Tuning a nanobody against a winged helix-turn-helix protein

The starting design is a 120-residue nanobody set against helices and neighboring loops in the C-terminal part of its target, a winged helix-turn-helix domain-containing protein from Eubacteriales. All structures here are computer models, and the effects on binding are predicted from them, not measured.

Target: MRKKTIDTIPVLSESMKTILSSFSKSRSLPASLVKRSKIILLSSQGFSNQIVATKIGLHYNHVATWRNRFLQALPSLRDIESGTPDKLEEEIRLLLSDRKRSGASPTFTPEQIIRIIDLACKNPCDFGYEASHWSLSLLVTEIKKQGIADRISEKSVSRFLKMR

Starting nanobody: QLQLVESGGGLVQPGGSLRLSCEASGFTVRTSNMAWYRQAPGKQRELVAFIYDDGEPLYADSVKGRFTISRDNAKNTVYLQMNSLRPEDTAIYYCAKVEFRGGKLQPGYWGKGTPVTVSS

In silico complex, binder last:
Amino acid sequence: MRKKTIDTIPVLSESMKTILSSFSKSRSLPASLVKRSKIILLSSQGFSNQIVATKIGLHYNHVATWRNRFLQALPSLRDIESGTPDKLEEEIRLLLSDRKRSGASPTFTPEQIIRIIDLACKNPCDFGYEASHWSLSLLVTEIKKQGIADRISEKSVSRFLKMR
Amino acid sequence: QLQLVESGGGLVQPGGSLRLSCEASGFTVRTSNMAWYRQAPGKQRELVAFIYDDGEPLYADSVKGRFTISRDNAKNTVYLQMNSLRPEDTAIYYCAKVEFRGGKLQPGYWGKGTPVTVSS
């Protein structure tokens, strides 16, 4: 029997659950926001991306995208909840909207990301490698060597370059 | 068949503004990652502004708040609005289509560049 891949579970506070539940039942909010709220709620119950996609009627890549965006924003949302809890609902609404996303990766700044993109656009030979093109592993090595980030995964680099 | 044609460069005084244009042909800007690079004499090319295919922009700290990347999908054109220009912004500015594929990462296609000089 094949071992199931378990997707990371977003651990939600009671306030976050209340807000997302309200969004998921709304008749006045955009349908996309309602669906994305359902993605997060179902994900928090331990369902895989594929099962969530089936339940909602979306492609599993779409589910994975929104699950990951929410996971990355969780530390910021927890800070908001502890400091300015009356703003939590609006921040979750903005995070799940089609507008320019405000969800931050607490690990990487925009400057780090643009430096990673810039590095990826240069030749590896300029940095002493014999390769004609970057691999994700070479990029991670050079990102650390240049001091852009102390720790970074190949998955994070792939995400910043929007590799699929 | 890919072409990128930059324009709008020139001589400007410190504190001035310029708008660079990059007209693309042979591909669609709306679904592409696009970038503005610059290269000052004796320096390596530097990425200063980037726009993802979904329209999300990123900026180098050296230009953040002064430069704005945008696109006009109907004209298949990318813009760089440069405000509050400084002498250190003097460079040849290049538009690029950026493509990342599988296990090979490389910038796509480059324009010929448009020179910008910021001087008293």

Numbering is sequential along each chain, not by an antibody scheme. The binder's framework residue L47 and CDR2 residues F50 and L58 cover a hydrophobic stripe formed by the target's P110, I113, I114 and I117. Binder residues Y37, V98, F100 and P107 gather around target C121. In CDR2, Y52 hydrogen-bonds to the backbone of target F160, and D54 forms a salt bridge with target K162. Each trial makes its substitutions in the running best, initially this design.

1. Y52→F removes the hydroxyl from the tyrosine bonded to target F160, and L105→Y enlarges a leucine resting on target W134 and M163. The pair yields a binder predicted to grip far less firmly than the running best. No reliable pose emerges, so either a lost hydrogen bond or crowding could be responsible.

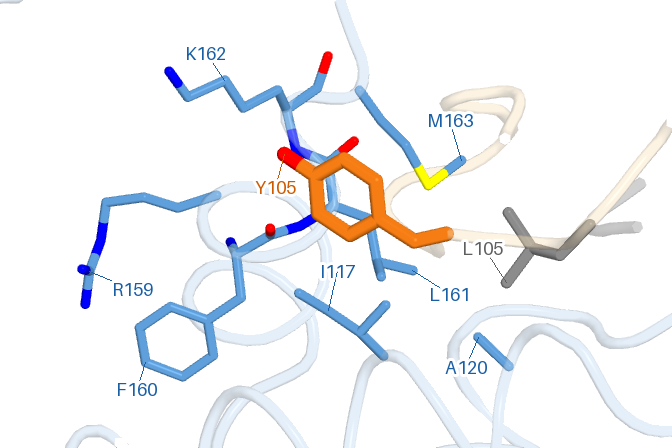
L105→Y overlaid on the earlier pose, with the old side chain gray, the new one orange, and target residues including I117, L161 and M163 blue. The close-ups each come from a single predicted structure, whose polar contacts are dashed; the text goes by what most predictions agree on, which may be fewer bonds.

2. D53→I replaces an aspartate that grazes target K162, while V98→I extends a valine lying against target C121. The binder bearing both is predicted to engage the target far less tightly than the running best does. Its placement is uncertain, leaving no contacts to explain why.

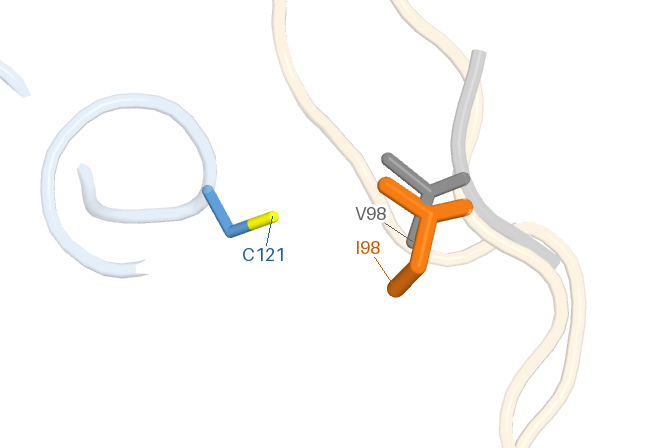
V98→I beside target C121.

3. V98→I returns at the contact with target C121, now with G103→I at a CDR3 glycine that only brushes target W134. This binder outperforms the running best in predicted binding, and both substitutions are kept. In a shifted pose, I98 still meets C121, binder P107 leaves it, and I103 rests on target A120 and W134. The added hydrophobic contact plausibly helps, and D53→I becomes the likelier culprit in trial 2.

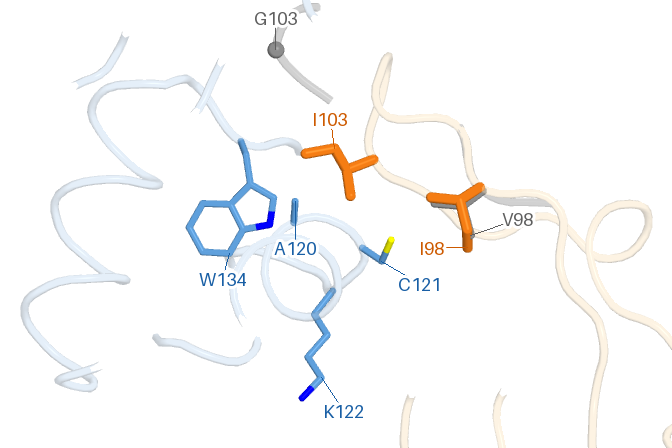
G103→I and V98→I with target A120, C121, K122 and W134.

4. D53→P changes a residue that now has no stable target contact, and L105→A shortens one that now just skims target C121. Honestly, the modelled mutant looks like a wash, and it is not kept. The pose shifts, placing P53 on target M163 and A105 on target A120. Target E111 gains a salt bridge to binder K64 but loses a hydrogen bond to the backbone of binder D61, so gains and losses may cancel.

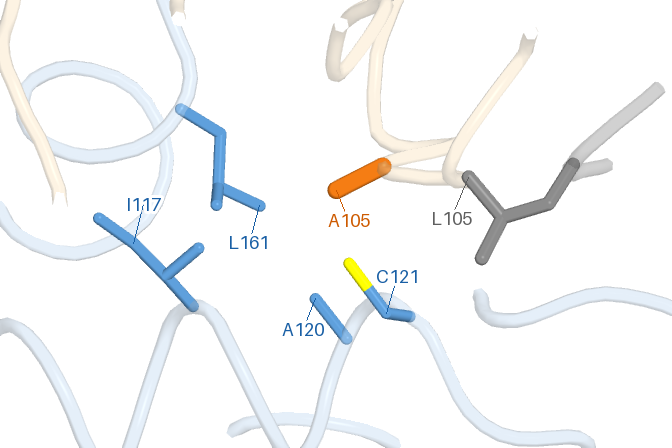
L105→A with target I117, A120, C121 and L161.

5. D53→P, at the same unengaged aspartate, comes with I103→G, which removes the side chain lying on target A120 and W134. The thing to know about this pair is that it weakens the predicted interaction. The pose moves, P53 finds no lasting partner, and G103 hardly reaches W134. Since the proline was tolerated in trial 4, the missing isoleucine is the likely cause.

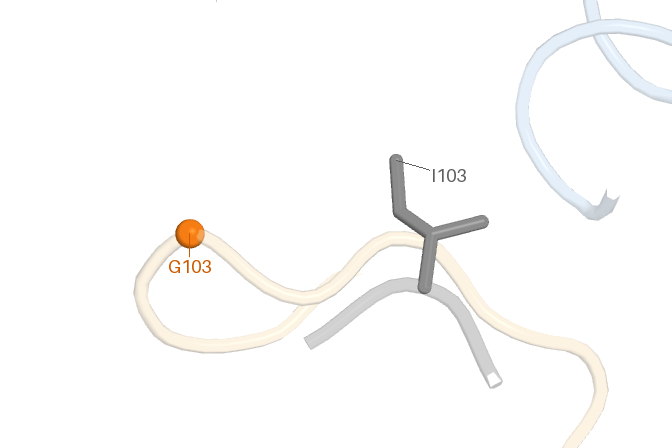
I103→G, with no target residue near enough to draw.

6. Y52→R replaces the tyrosine that bonds to target F160 and leans on K162, while I103→G again strips the side chain touching target A120 and W134. Here the substitutions lower predicted binding sharply, with no dependable pose. The drop exceeds that in trial 5, suggesting that a flexible, positive arginine is a poor stand-in for tyrosine beside a target lysine.

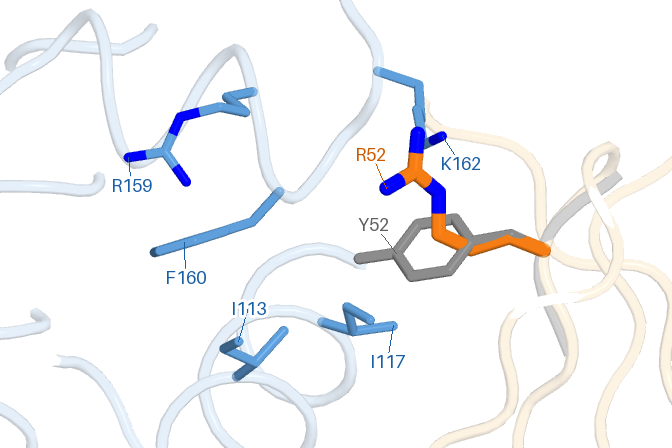
Y52→R overlaid on the earlier pose, near target I117, R159, F160 and K162.

7. F50→I removes a ring from target I114 and I117, and F100→L removes another from target I117 and L161. This yields a binder expected to grip far less firmly than the running best. It cannot be placed with confidence. Both replacements are hydrophobic, so size or shape probably matters at one or both sites.

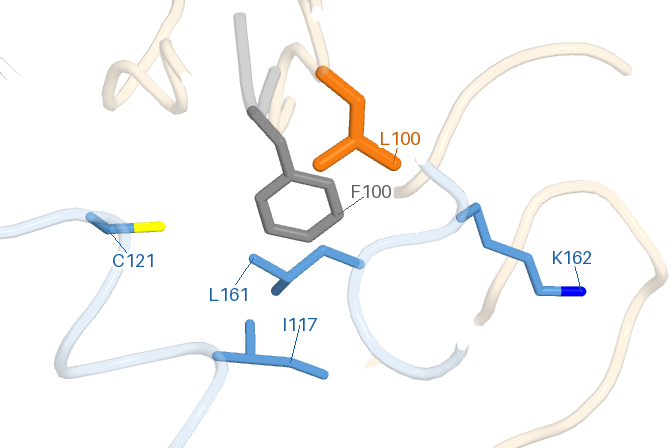
F100→L overlaid on the earlier pose, near target I117, C121, L161 and K162.

8. K104→R and P107→V alter CDR3 residues with no consistent hold on the target. The binder bearing them is predicted to engage more tightly than the running best does, and both carry forward. R104 lies against target H133, and V107 grazes target C121. As the pose adjusts, binder Y52 reaches target I117, binder I103 reaches target S135, and binder D53 forms a salt bridge with target K162, although binder F100 leaves I117. Arginine's flat guanidinium group may suit the histidine ring, but neither substitution is tested alone.

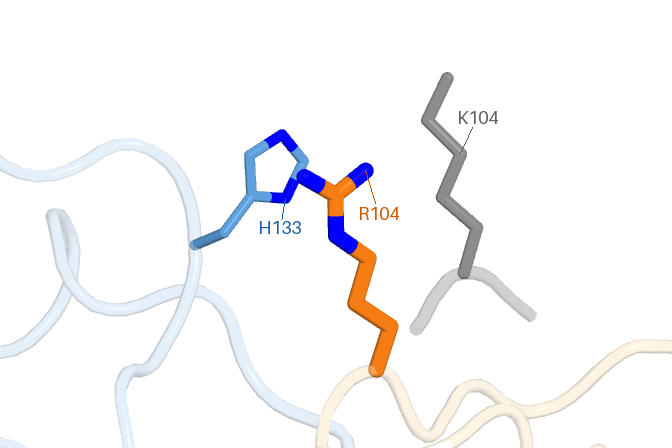
K104→R beside target H133.

9. L58→F enlarges the leucine on target P110 and I113, and I103→V trims the isoleucine now nestled against target W134, S135, L136 and M163. This binder underperforms the running best in predicted binding by a wide margin. With no trustworthy pose, crowding at 58 and looser packing at 103 both remain possible.

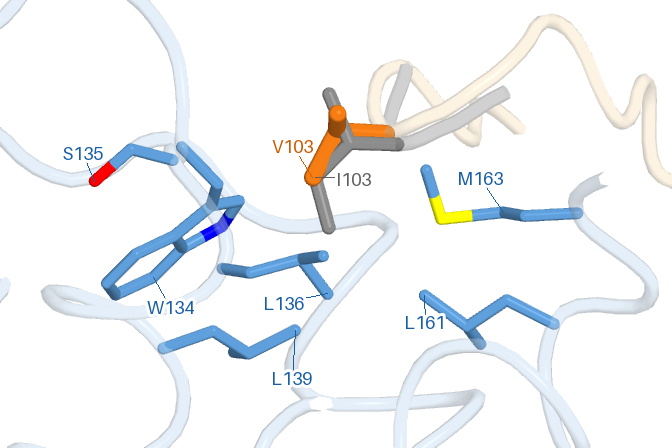
I103→V overlaid on the earlier pose, near target W134, S135, L136 and M163.

10. I98→R puts a charge at the contact with target C121, and F100→M replaces the ring now on target L161 and K162. In the prediction, this mutant looks like a big step backward. No convincing pose is found. Burying arginine at a nonpolar contact could be costly, though the lost ring may contribute.

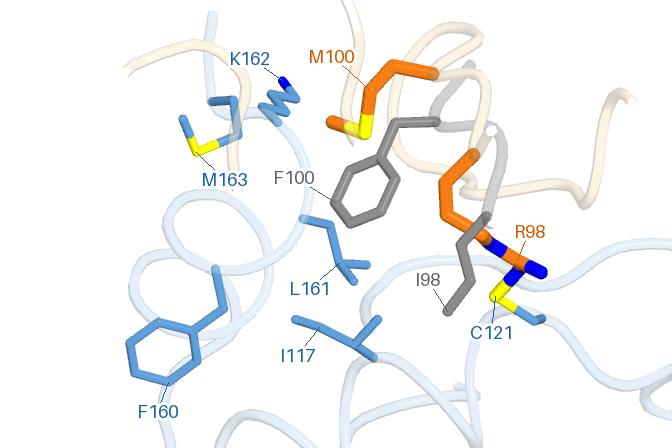
F100→M and I98→R with target residues including I117, C121 and L161.

11. Y52→E replaces the tyrosine that bonds to target F160 and touches I117 and K162, while Y59→K changes one at the fringe of target P110, E111 and I114. The thing to know is that the pair greatly weakens the computed interaction. The pose is unresolved, but glutamate could supply neither tyrosine's ring nor its hydrogen-bond donor.

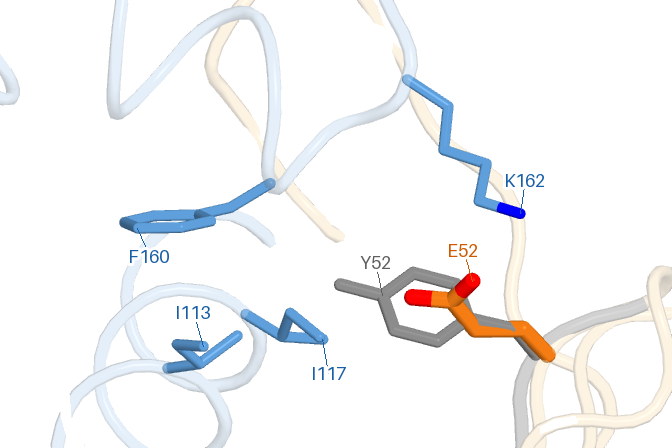
Y52→E overlaid on the earlier pose, near target I113, I117, F160 and K162.

12. I103→G removes the side chain against target W134, S135, L136 and M163, and Q106→I changes a glutamine that skims target C121. Here the substitutions lower predicted binding. G103 has no stable contact, I106 remains marginal, and binder F100 trades target L161 for M163. As in trial 5, lost packing at 103 is the simplest reading.

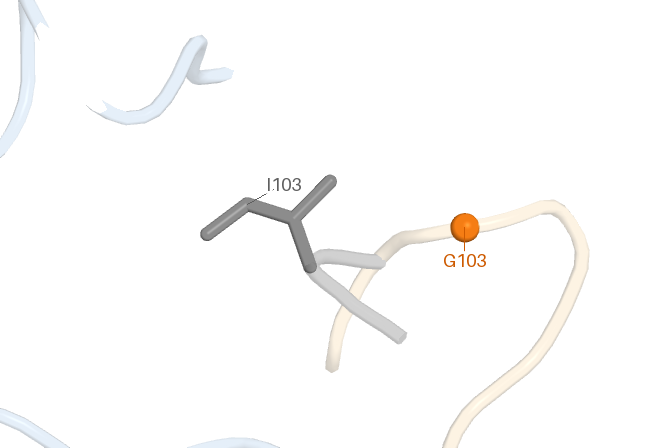
I103→G, with no target residue within drawing distance.

13. Y52→E and F100→E put acids in place of the tyrosine bonded to target F160 and the phenylalanine on target L161, both of which also touch target K162. They yield a binder predicted to grip far less firmly than the running best. No clear pose results. A nearby lysine apparently cannot compensate for swapping aromatic packing for charge.

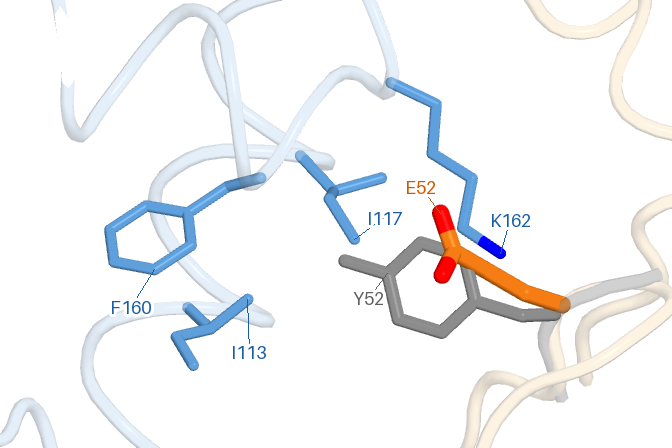
Y52→E laid onto the earlier pose among target I113, I117, F160 and K162.

14. D53→E lengthens the acid paired with target K162, and Y59→F removes a hydroxyl at the edge of target P110, E111 and I114. The binder bearing both is predicted to engage about as tightly as the running best, which stays in place. E53 loses the salt bridge and F59 remains peripheral, suggesting that neither the bridge nor the hydroxyl contributes much.

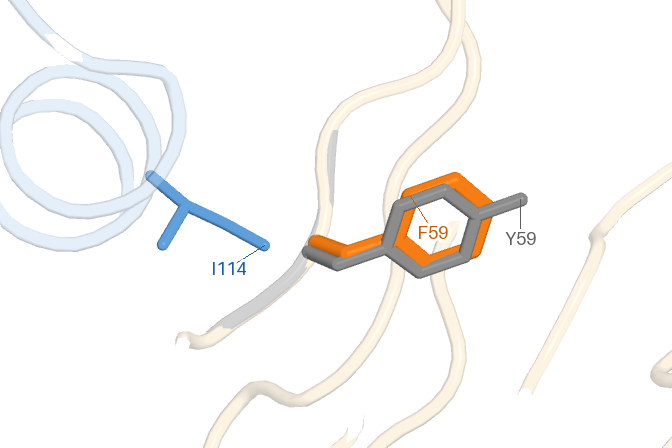
Y59→F beside target I114.

15. F100→M replaces the ring on target L161 and K162, and V107→K adds a charge where valine brushes target C121. This binder underperforms the running best in modelled binding. M100 touches target I117 and L161, K107 finds no regular partner, and binder Y52 and L105 both lose I117. That lost packing may outweigh a new hydrogen bond from binder Y37 to target D118. The milder drop also suggests that I98→R did much of the damage in trial 10.

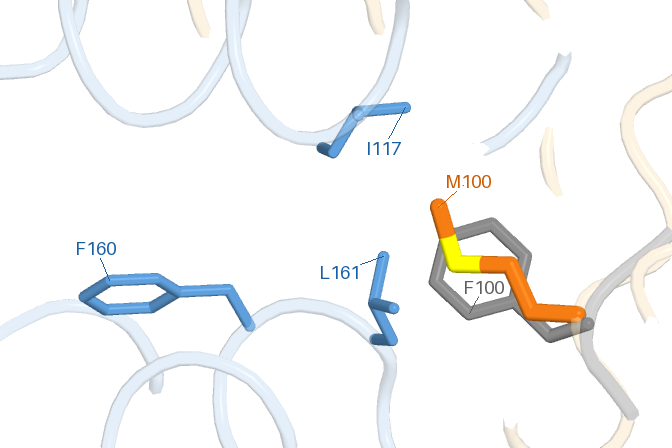
F100→M with target I117, F160 and L161.

16. L58→Y enlarges the residue on target P110 and I113, and F100→W enlarges the one on target L161 and K162. Honestly, the modelled mutant looks like a long step backward. It has no reliable pose, but a second poor result with an aromatic at 58 hints at limited room there.

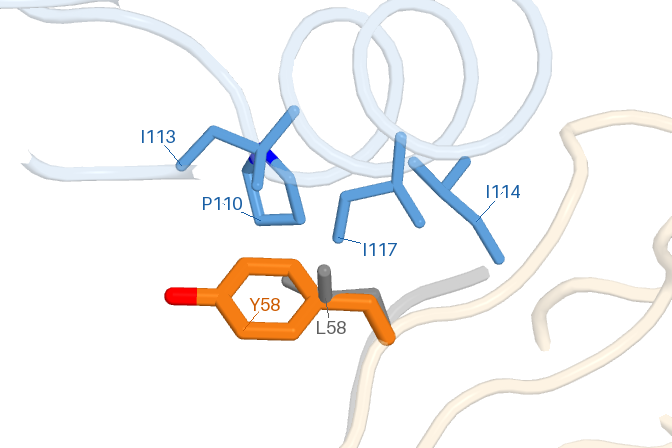
L58→Y with target P110, I113, I114 and I117.

17. D53→P and L105→A return, with D53 now paired with target K162 and L105 lying on target I117, A120, C121 and L161. Here the pair raises predicted binding and is kept. A105 touches A120, binder Y52 trades target I117 and K162 for R164, and P53 also rests on R164. Binder D54 gains a backbone-to-backbone hydrogen bond with that arginine, and binder N33 meets target M163. Proline may shape CDR2 to receive the target's C-terminus while alanine makes room for the adjustment. The same pair was neutral in trial 4, so its value seems to depend on the substitutions from trial 8.

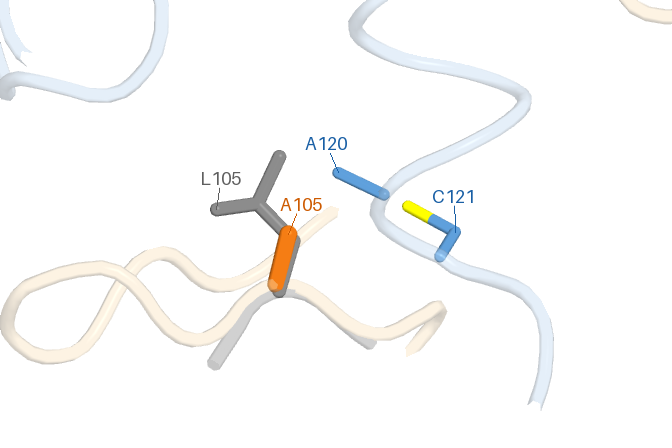
L105→A with target A120 and C121.

The overall best design comes from trial 17 and carries D53→P, V98→I, G103→I, K104→R, L105→A and P107→V. It is predicted to bind far better than the starting nanobody, and its interface is modelled with confidence.

Final nanobody: QLQLVESGGGLVQPGGSLRLSCEASGFTVRTSNMAWYRQAPGKQRELVAFIYPDGEPLYADSVKGRFTISRDNAKNTVYLQMNSLRPEDTAIYYCAKIEFRGIRAQVGYWGKGTPVTVSS

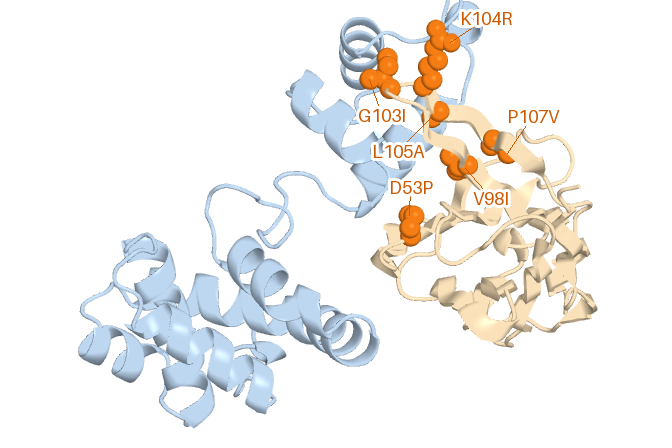
The whole final complex, with the target pale blue, the binder pale orange, and side chains that differ from the start as orange spheres.

The predictions favor a binder that covers the target's helix from P110 to C121 with closely fitted hydrophobic side chains: leucine at 47 and 58, phenylalanine at 50 and 100, and isoleucine at 98. They also favor tyrosine at 52, bonded to the backbone of target F160. Every variant that replaces it fares far worse, though each carries a second substitution.

Around that core, the models prefer isoleucine at 103 against target S135 and L136, and arginine at 104, which ends up hydrogen-bonded to target H133. With R104 and V107 present, proline at 53 and a small alanine at 105 are favored together. In that arrangement CDR2 holds the target's terminal R164, with salt bridges from binder D54 and E56.

The predictions argue against charges at binder positions 52, 98 and 100, aromatic rings at 58, shrinking 103, and giving up the rings at 50 and 100. Because the substitutions come in pairs, these warnings are inferences, firmest where they recur. A neutral pair, meanwhile, can be worth another try once the pose has changed.